# Mutating a minibinder against a bacterial RNA methyltransferase

The target was bacterial ribosomal RNA large subunit methyltransferase E.

Target sequence: MARRRPDARRSRSRRCGGRPGRAVKRRTLHDQYFRRAKREGYLARSAYKLLEIQEKKRLIRPGDRVLDLGCAPGSWLQVAAELVGPRGAVVGVDLTPVRPGLAPTVTAIEADAFALSPADLPGGSPFDVLLSDMAPATAGDLSDHYRSMDLCHRVLDLAGDVLRPGGNLAMKALEGAAYRELLGRAGGLFRDCRGYRPRATRDASTEIYVVGRGFRVGG

Starting binder sequence: DDDDDEMEAGLAFARAQILLGAFAQENPELRELTEKARAAADPADQVRFAKLIFEQVEKLIESEDDEENREILADIKENLEEFIEKLQ

Modelled complex:
Amino acid sequence: MARRRPDARRSRSRRCGGRPGRAVKRRTLHDQYFRRAKREGYLARSAYKLLEIQEKKRLIRPGDRVLDLGCAPGSWLQVAAELVGPRGAVVGVDLTPVRPGLAPTVTAIEADAFALSPADLPGGSPFDVLLSDMAPATAGDLSDHYRSMDLCHRVLDLAGDVLRPGGNLAMKALEGAAYRELLGRAGGLFRDCRGYRPRATRDASTEIYVVGRGFRVGG
Amino acid sequence: DDDDDEMEAGLAFARAQILLGAFAQENPELRELTEKARAAADPADQVRFAKLIFEQVEKLIESEDDEENREILADIKENLEEFIEKLQ
Repeated sequence: MARRRPDARRSRSRRCGGRPGRAVKRRTLHDQYFRRAKREGYLARSAYKLLEIQEKKRLIRPGDRVLDLGCAPGSWLQVAAELVGPRGAVVGVDLTPVRPGLAPTVTAIEADAFALSPADLPGGSPFDVLLSDMAPATAGDLSDHYRSMDLCHRVLDLAGDVLRPGGNLAMKALEGAAYRELLGRAGGLFRDCRGYRPRATRDASTEIYVVGRGFRVGG
Repeated sequence: DDDDDEMEAGLAFARAQILLGAFAQENPELRELTEKARAAADPADQVRFAKLIFEQVEKLIESEDDEENREILADIKENLEEFIEKLQ
């Protein structure tokens, strides 16, 4: 049974050496836009993850105080600032500095979330919303999942210290064997708690977000 | 009701700002307007800057040759219109 032969023209990446003048122009322009689109696509994809969560779950309200753990370079800080508006506040925490040009309602501090004391947070507690986009540096093995679980459990510990009763949470997790236990813990802390995988998440990623609404008193 | 309108306006403005990113990097007037809109504390100022951004986006659409870019610019316009409408 003969099938269509593979067509070399289907591999467009191999045609960059075509006509000298036009091929050089297209390749150079494409390379610049490709690099910029990849970088802007990552920042936009990160921002769209939070926007999708907000559309579905309505976690952030105008006037809210939002804490963002693992905030650098600042995509979620930017989105949160737009959602809370000029009367709200956004506090960011990361080991890495955030990019410049964020709204005046944003205060970012350079700190380690594992060592963070609530007293270190500008403007104090409580917060209406707790966000975490923290992930371990990728090692490409099972340790990534377990380090993600350590980060997530720390975020839940902090929620007890900084999140107001009735407050909301969204945190990144890398799915794996211990994820169900994490989701069970979070389910005990929030009136509604579910895993959510935004459409903006890359197909190969184990990334999922634990989204909690209605932080329980005494829970 | 008013709380839902304000929340939807905030979401629309956030979408517009994210989509503007690449265009604002290549257009200093647009960059300045988006920075002013982001920094504005008064809703009336936010609406004023959003209208100016809308005008700049219309100019970009008129000169844009790439169909995909024109569609993105149109999406920006729609979100800015929603923001302006919800806050007026």

Every structure and outcome here came from computation, not from measurement.

1. With the binder mutation G10W, predicted binding rose sharply. In helix 1, glycine had only grazed target E82 and L83, whereas tryptophan lay against target P62, L83, G85 and P86. Covering this largely nonpolar patch probably outweighed the losses elsewhere, which included a hydrogen bond from binder Q17 to target E82. This design became the parent sequence, the best so far and the base for further mutations.

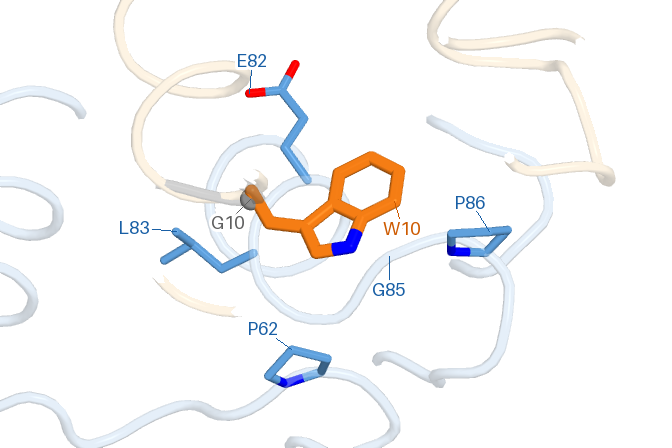
G10W by target P62, E82, L83, G85 and P86, with the old binder overlaid on the new pose, the old residue gray, the new orange and the target blue. These views use one predicted model apiece and draw its polar contacts as dashes; only those that persist from model to model count as bonds in the text.

2. As far as predicted binding went, A22Y was highly detrimental. The helix 1 alanine had lightly brushed target R36 and E40, and tyrosine pressed against E40. The added contact evidently did not pay, perhaps because the ring was too bulky for this charged spot.

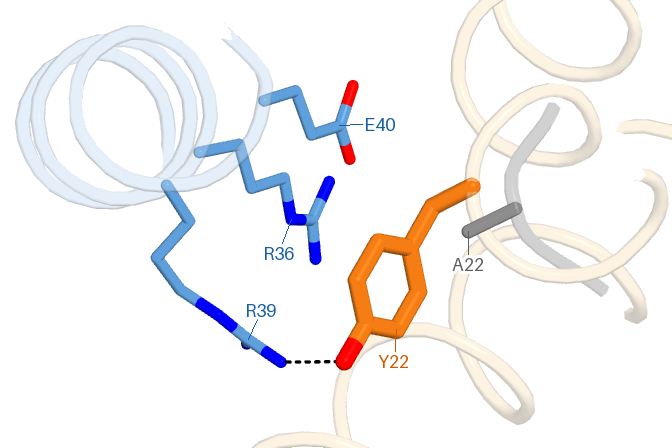
A22Y beside target R36, R39 and E40.

3. The binder bearing P43V was predicted to stick to the target better than the parent sequence. Proline and valine both rested against target P86 from helix 3, so the contacts did not explain the gain, though valine may have fitted that nonpolar ring more comfortably. The mutation was kept alongside G10W.

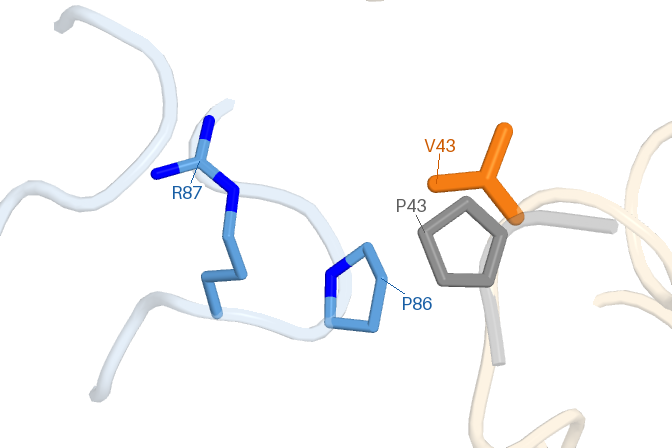
P43V with target P86 and R87.

4. With M7Y in place, the modelled binder engaged the target far less well than the parent sequence did. Methionine in helix 1 had lain along target R58 and R61. Tyrosine kept the R58 contact and hydrogen-bonded to the side chain and backbone of target Q54, but it lost R61, and the binder adopted a different pose. A flexible chain may have suited the two arginines better than a rigid ring.

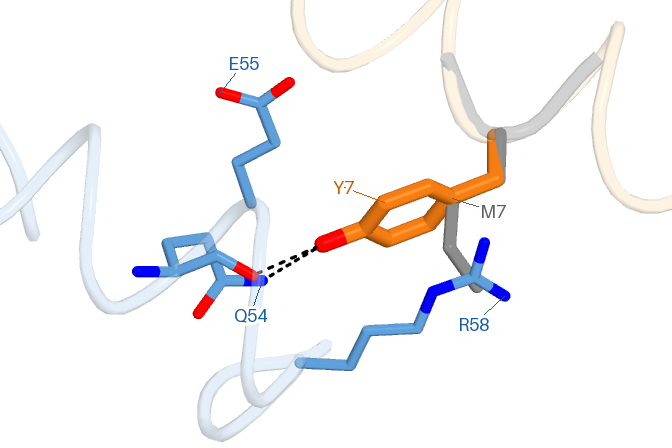
M7Y near target Q54, E55 and R58, with the old binder overlaid on the new pose.

5. Given R15K, computed binding stayed about level. Lysine preserved the salt bridge from helix 1 to target E55, avoided arginine's close approach to the positive target R26, and touched target Y33. The pose shifted, and binder L19 also met Y33. Either positive residue seemed adequate, and the parent sequence kept its arginine.

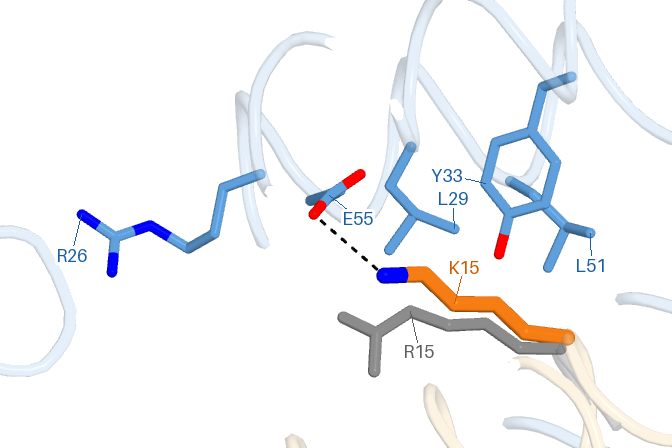
R15K among target R26, L29, Y33, L51 and E55.

6. For predicted binding, I72N was neutral. Isoleucine in helix 4 had leaned on target R36, while asparagine hydrogen-bonded to target Q32 instead. One contact may have compensated for the other, and the mutation was not kept.

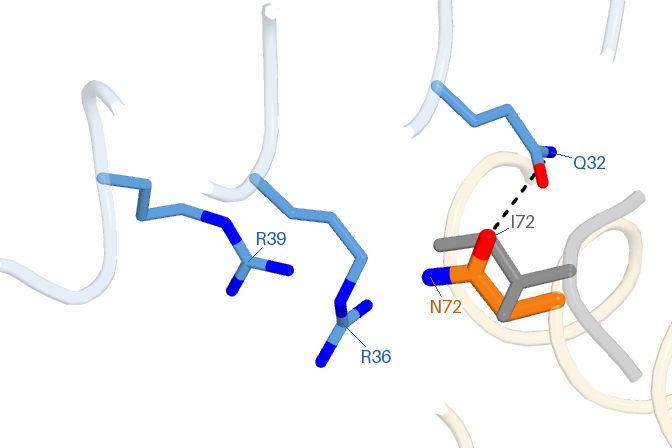
I72N alongside target Q32, R36 and R39.

7. The binder carrying W10E was expected to hold the target far more weakly than the parent sequence. Glutamate retained only target P62 from tryptophan's patch, giving up L83, G85 and P86. Binder D4 also lost its salt bridge to target R58, and binder R38 and V43 parted from target Q78 and P86, respectively. A smaller, negative side chain was probably a poor match for a nonpolar surface beside target E82.

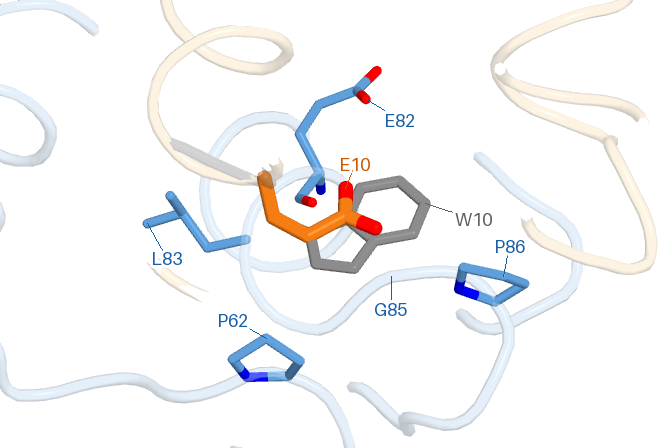
W10E with target P62, E82, L83, G85 and P86.

8. With E71K in place, the target was engaged about as well in the prediction as by the parent sequence. The helix 4 glutamate had skimmed target R4 and Q32, and lysine skimmed only Q32. Such marginal contact likely explained why reversing the charge mattered little. Binder E71 stayed.

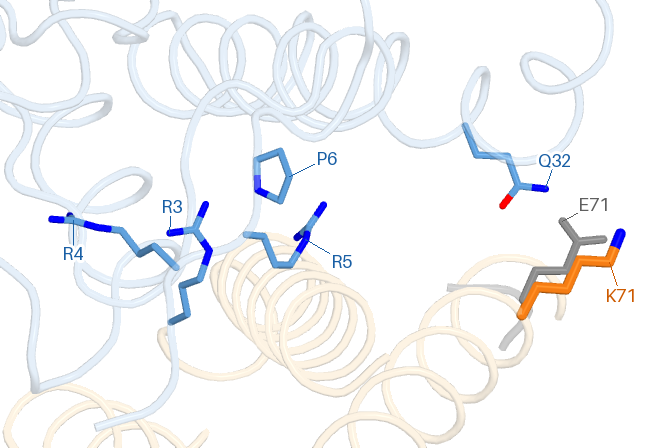
E71K near target R3, R4, R5, P6 and Q32.

9. Predicted binding dropped steeply with L11R. Leucine in helix 1 had nestled against target E55 and L83, but the arginine design could not be placed on the target reliably, so its contacts were unknown. Plausibly, a long, charged side chain did not fit where a compact hydrophobic one had sat.

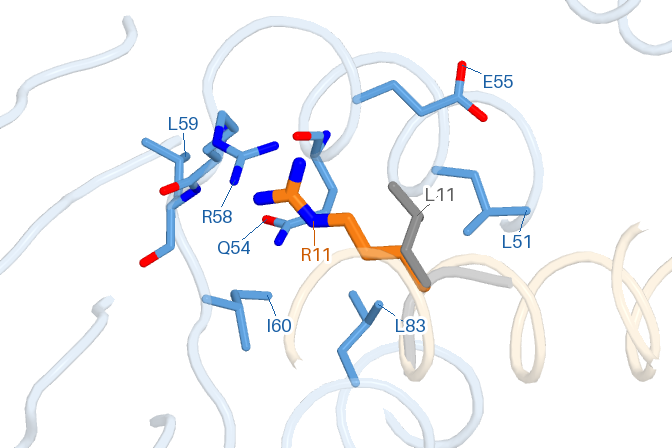
L11R overlaid on the earlier design's pose, amid target L51, Q54, E55, R58 and L83.

10. In terms of modelled binding, Q17V was strongly detrimental. Both residues touched target E82 from helix 1, but the valine design sat in a different pose. That shared contact left the loss unexplained, although valine's short, branched side chain is less suited to helices and cannot donate a hydrogen bond to glutamate.

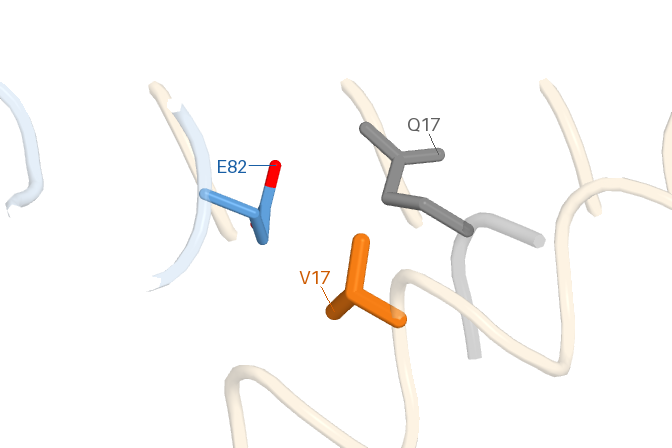
Q17V next to target E82.

11. The binder bearing N69Q was predicted to stick about as well as the parent sequence. Neither amide made lasting contact with the target from helix 4. Elsewhere, binder R15 and L19 met target Y33, R15 moved clear of target R26, and binder D4 lost its salt bridge to target R61. With no net benefit, the mutation was dropped.

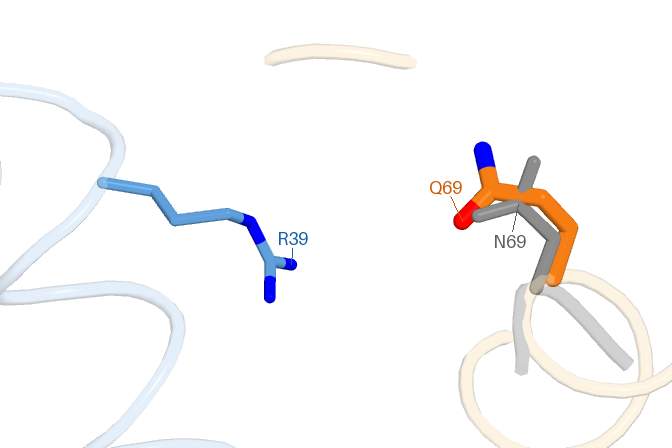
N69Q with target R39.

12. With E71Q in place, computed engagement of the target roughly matched that of the parent sequence. Glutamate's faint contacts with target R4 and Q32 disappeared, as did a salt bridge from binder E68 to target R35. Like the lysine design, this suggested that the negative charge at position 71 was dispensable. The parent sequence was unchanged.

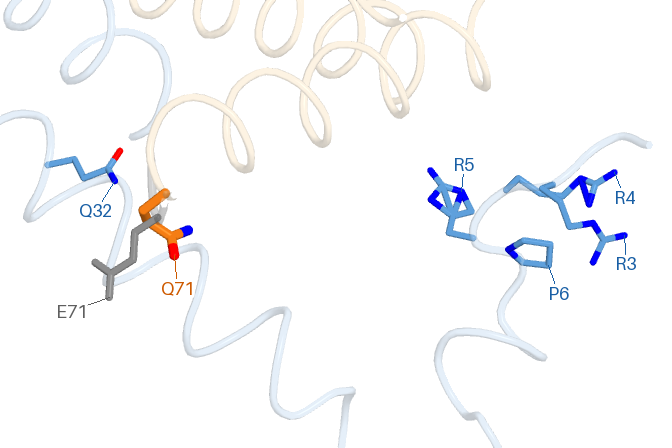
E71Q beside target R3, R4, R5, P6 and Q32.

13. Given E81Q, predicted binding held steady. The helix 4 glutamate had only just reached target R19, and glutamine found no consistent partner. Binder L19 gained contact with target Y33, while binder D75 lost a hydrogen bond to target Q32. Position 81 appeared peripheral, and the mutation was left behind.

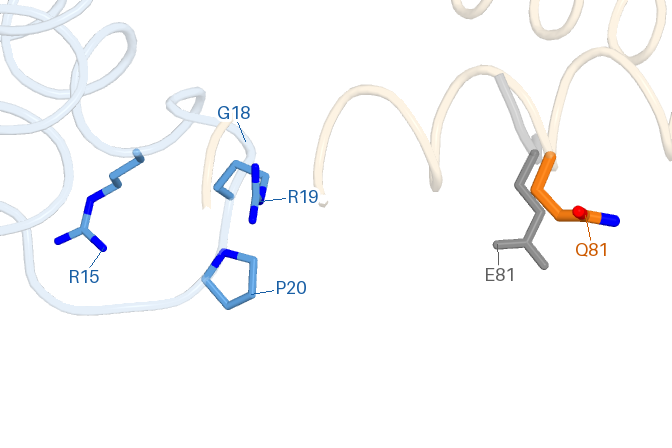
E81Q near target R15, G18, R19 and P20.

14. As far as computed binding went, R38F was detrimental. From helix 2, arginine had touched target Q78 and formed a salt bridge with target E82. Phenylalanine contacted both, plus target L102 and A103, but could not pair charges. The pose shifted, binder A14 left target L83, and binder E78 gained a salt bridge to target R22. The new contacts apparently did not make up for removing a positive partner from E82.

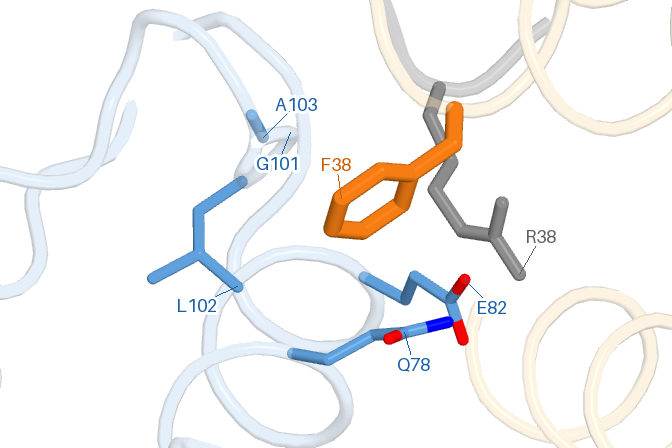
R38F among target Q78, E82, G101, L102 and A103.

15. The binder bearing W10R was predicted to grip the target better than the parent sequence. Arginine gave up target P62 and P86, kept L83 and G85, and lay against target E82, forming a salt bridge with its side chain and a hydrogen bond with its backbone. Binder Q17 regained its hydrogen bond to E82, binder A14 traded L83 for E82, and binder L11 reached target Q54, although binder R38 lost its own salt bridge to E82. Arginine probably succeeded by combining a long stem for packing with a complementary charge. This design became the parent sequence.

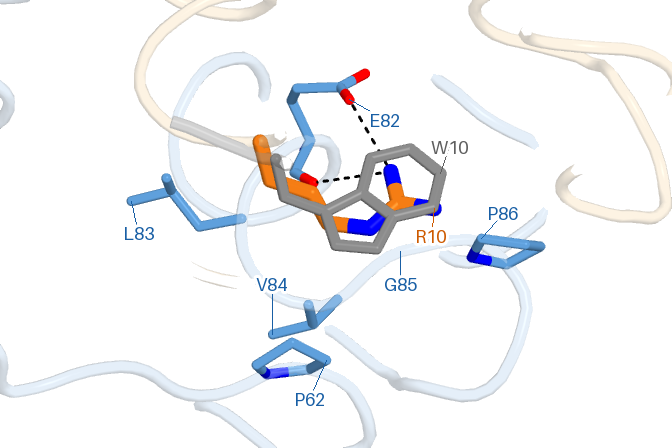
W10R with target P62, E82, L83, V84, G85 and P86.

16. With A41G in place, the modelled binder engaged the target about as well as the new parent sequence. This loop position made only glancing contact with target P86 before and after, so the methyl group seemingly added little. Alanine was retained.

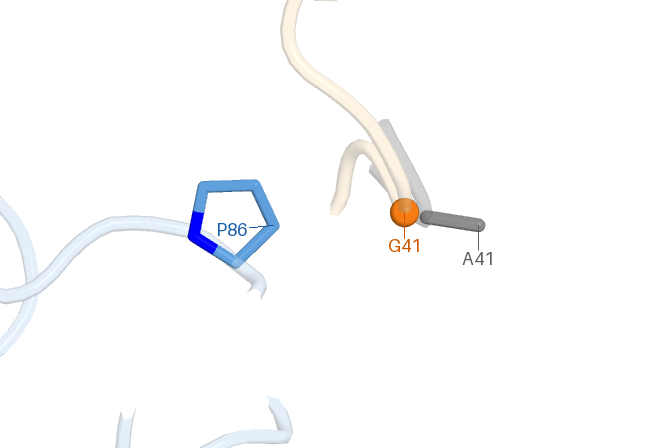
A41G next to target P86.

17. Given E6D, predicted binding fell. Glutamate in helix 1 had rested on target P62, which the shorter aspartate scarcely reached. The pose shifted, binder R10 lost its packing and backbone hydrogen bond with target E82, and binder Q46 lost a hydrogen bond to the same residue. Since the charge was unchanged, reach or helix preference was the likelier cause.

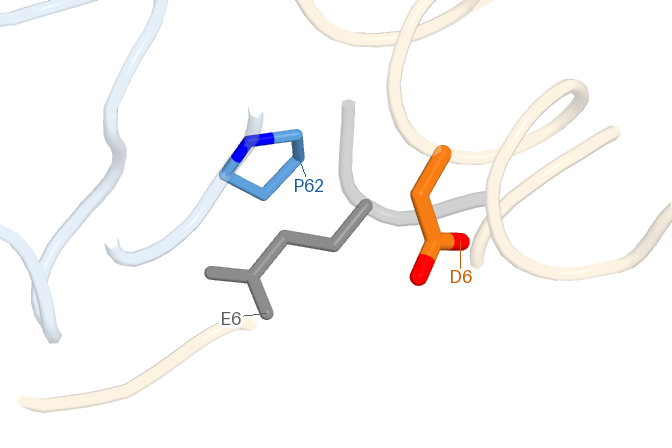
E6D beside target P62.

18. For expected binding, I61L was neutral. Neither residue made sustained contact with the target from helix 3, so exchanging these similar hydrophobic side chains presumably left the interface alone. The mutation was not adopted.

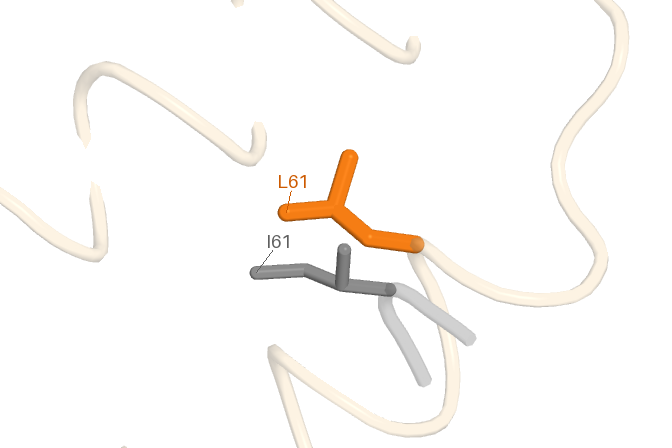
I61L, with no target residue near enough to be drawn.

The best design overall was design 15, which differed from the start by G10R and P43V. It was predicted to bind far better than the starting binder, and its interface was modelled with confidence.

Final binder sequence: DDDDDEMEARLAFARAQILLGAFAQENPELRELTEKARAAADVADQVRFAKLIFEQVEKLIESEDDEENREILADIKENLEEFIEKLQ

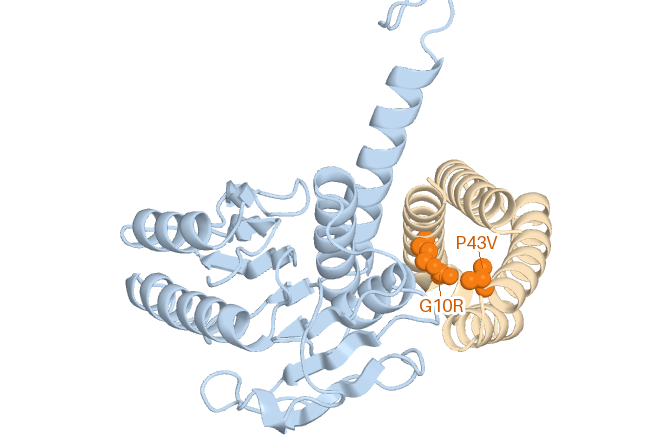
The final complex, with the target pale blue, the binder pale orange and the side chains that differ from the start as orange spheres.

The predictions favored an interface carried by binder helix 1, with a large side chain at position 10 covering target L83 and G85. Tryptophan served well, and arginine, which also paired with target E82, served better. Binder F13, A14, Q17 and Q46 gathered around that same glutamate. Nearby, the preferred binder residues were a long glutamate at 6, a flexible methionine at 7, a hydrophobic leucine at 11 and a polar glutamine at 17, with either arginine or lysine at 15 facing target E55. Beyond helix 1, arginine was favored at 38, and valine at 43 against target P86.

The changes to avoid, by these predictions, were aromatic rings at binder positions 7, 22 and 38, glycine or glutamate at 10, arginine at 11, and shorter side chains at 6 and 17. The mutations tried in helix 4 and at positions 41 and 61 made little difference. The predicted gains came from matching shape and charge to the target's short stretch from E82 to P86.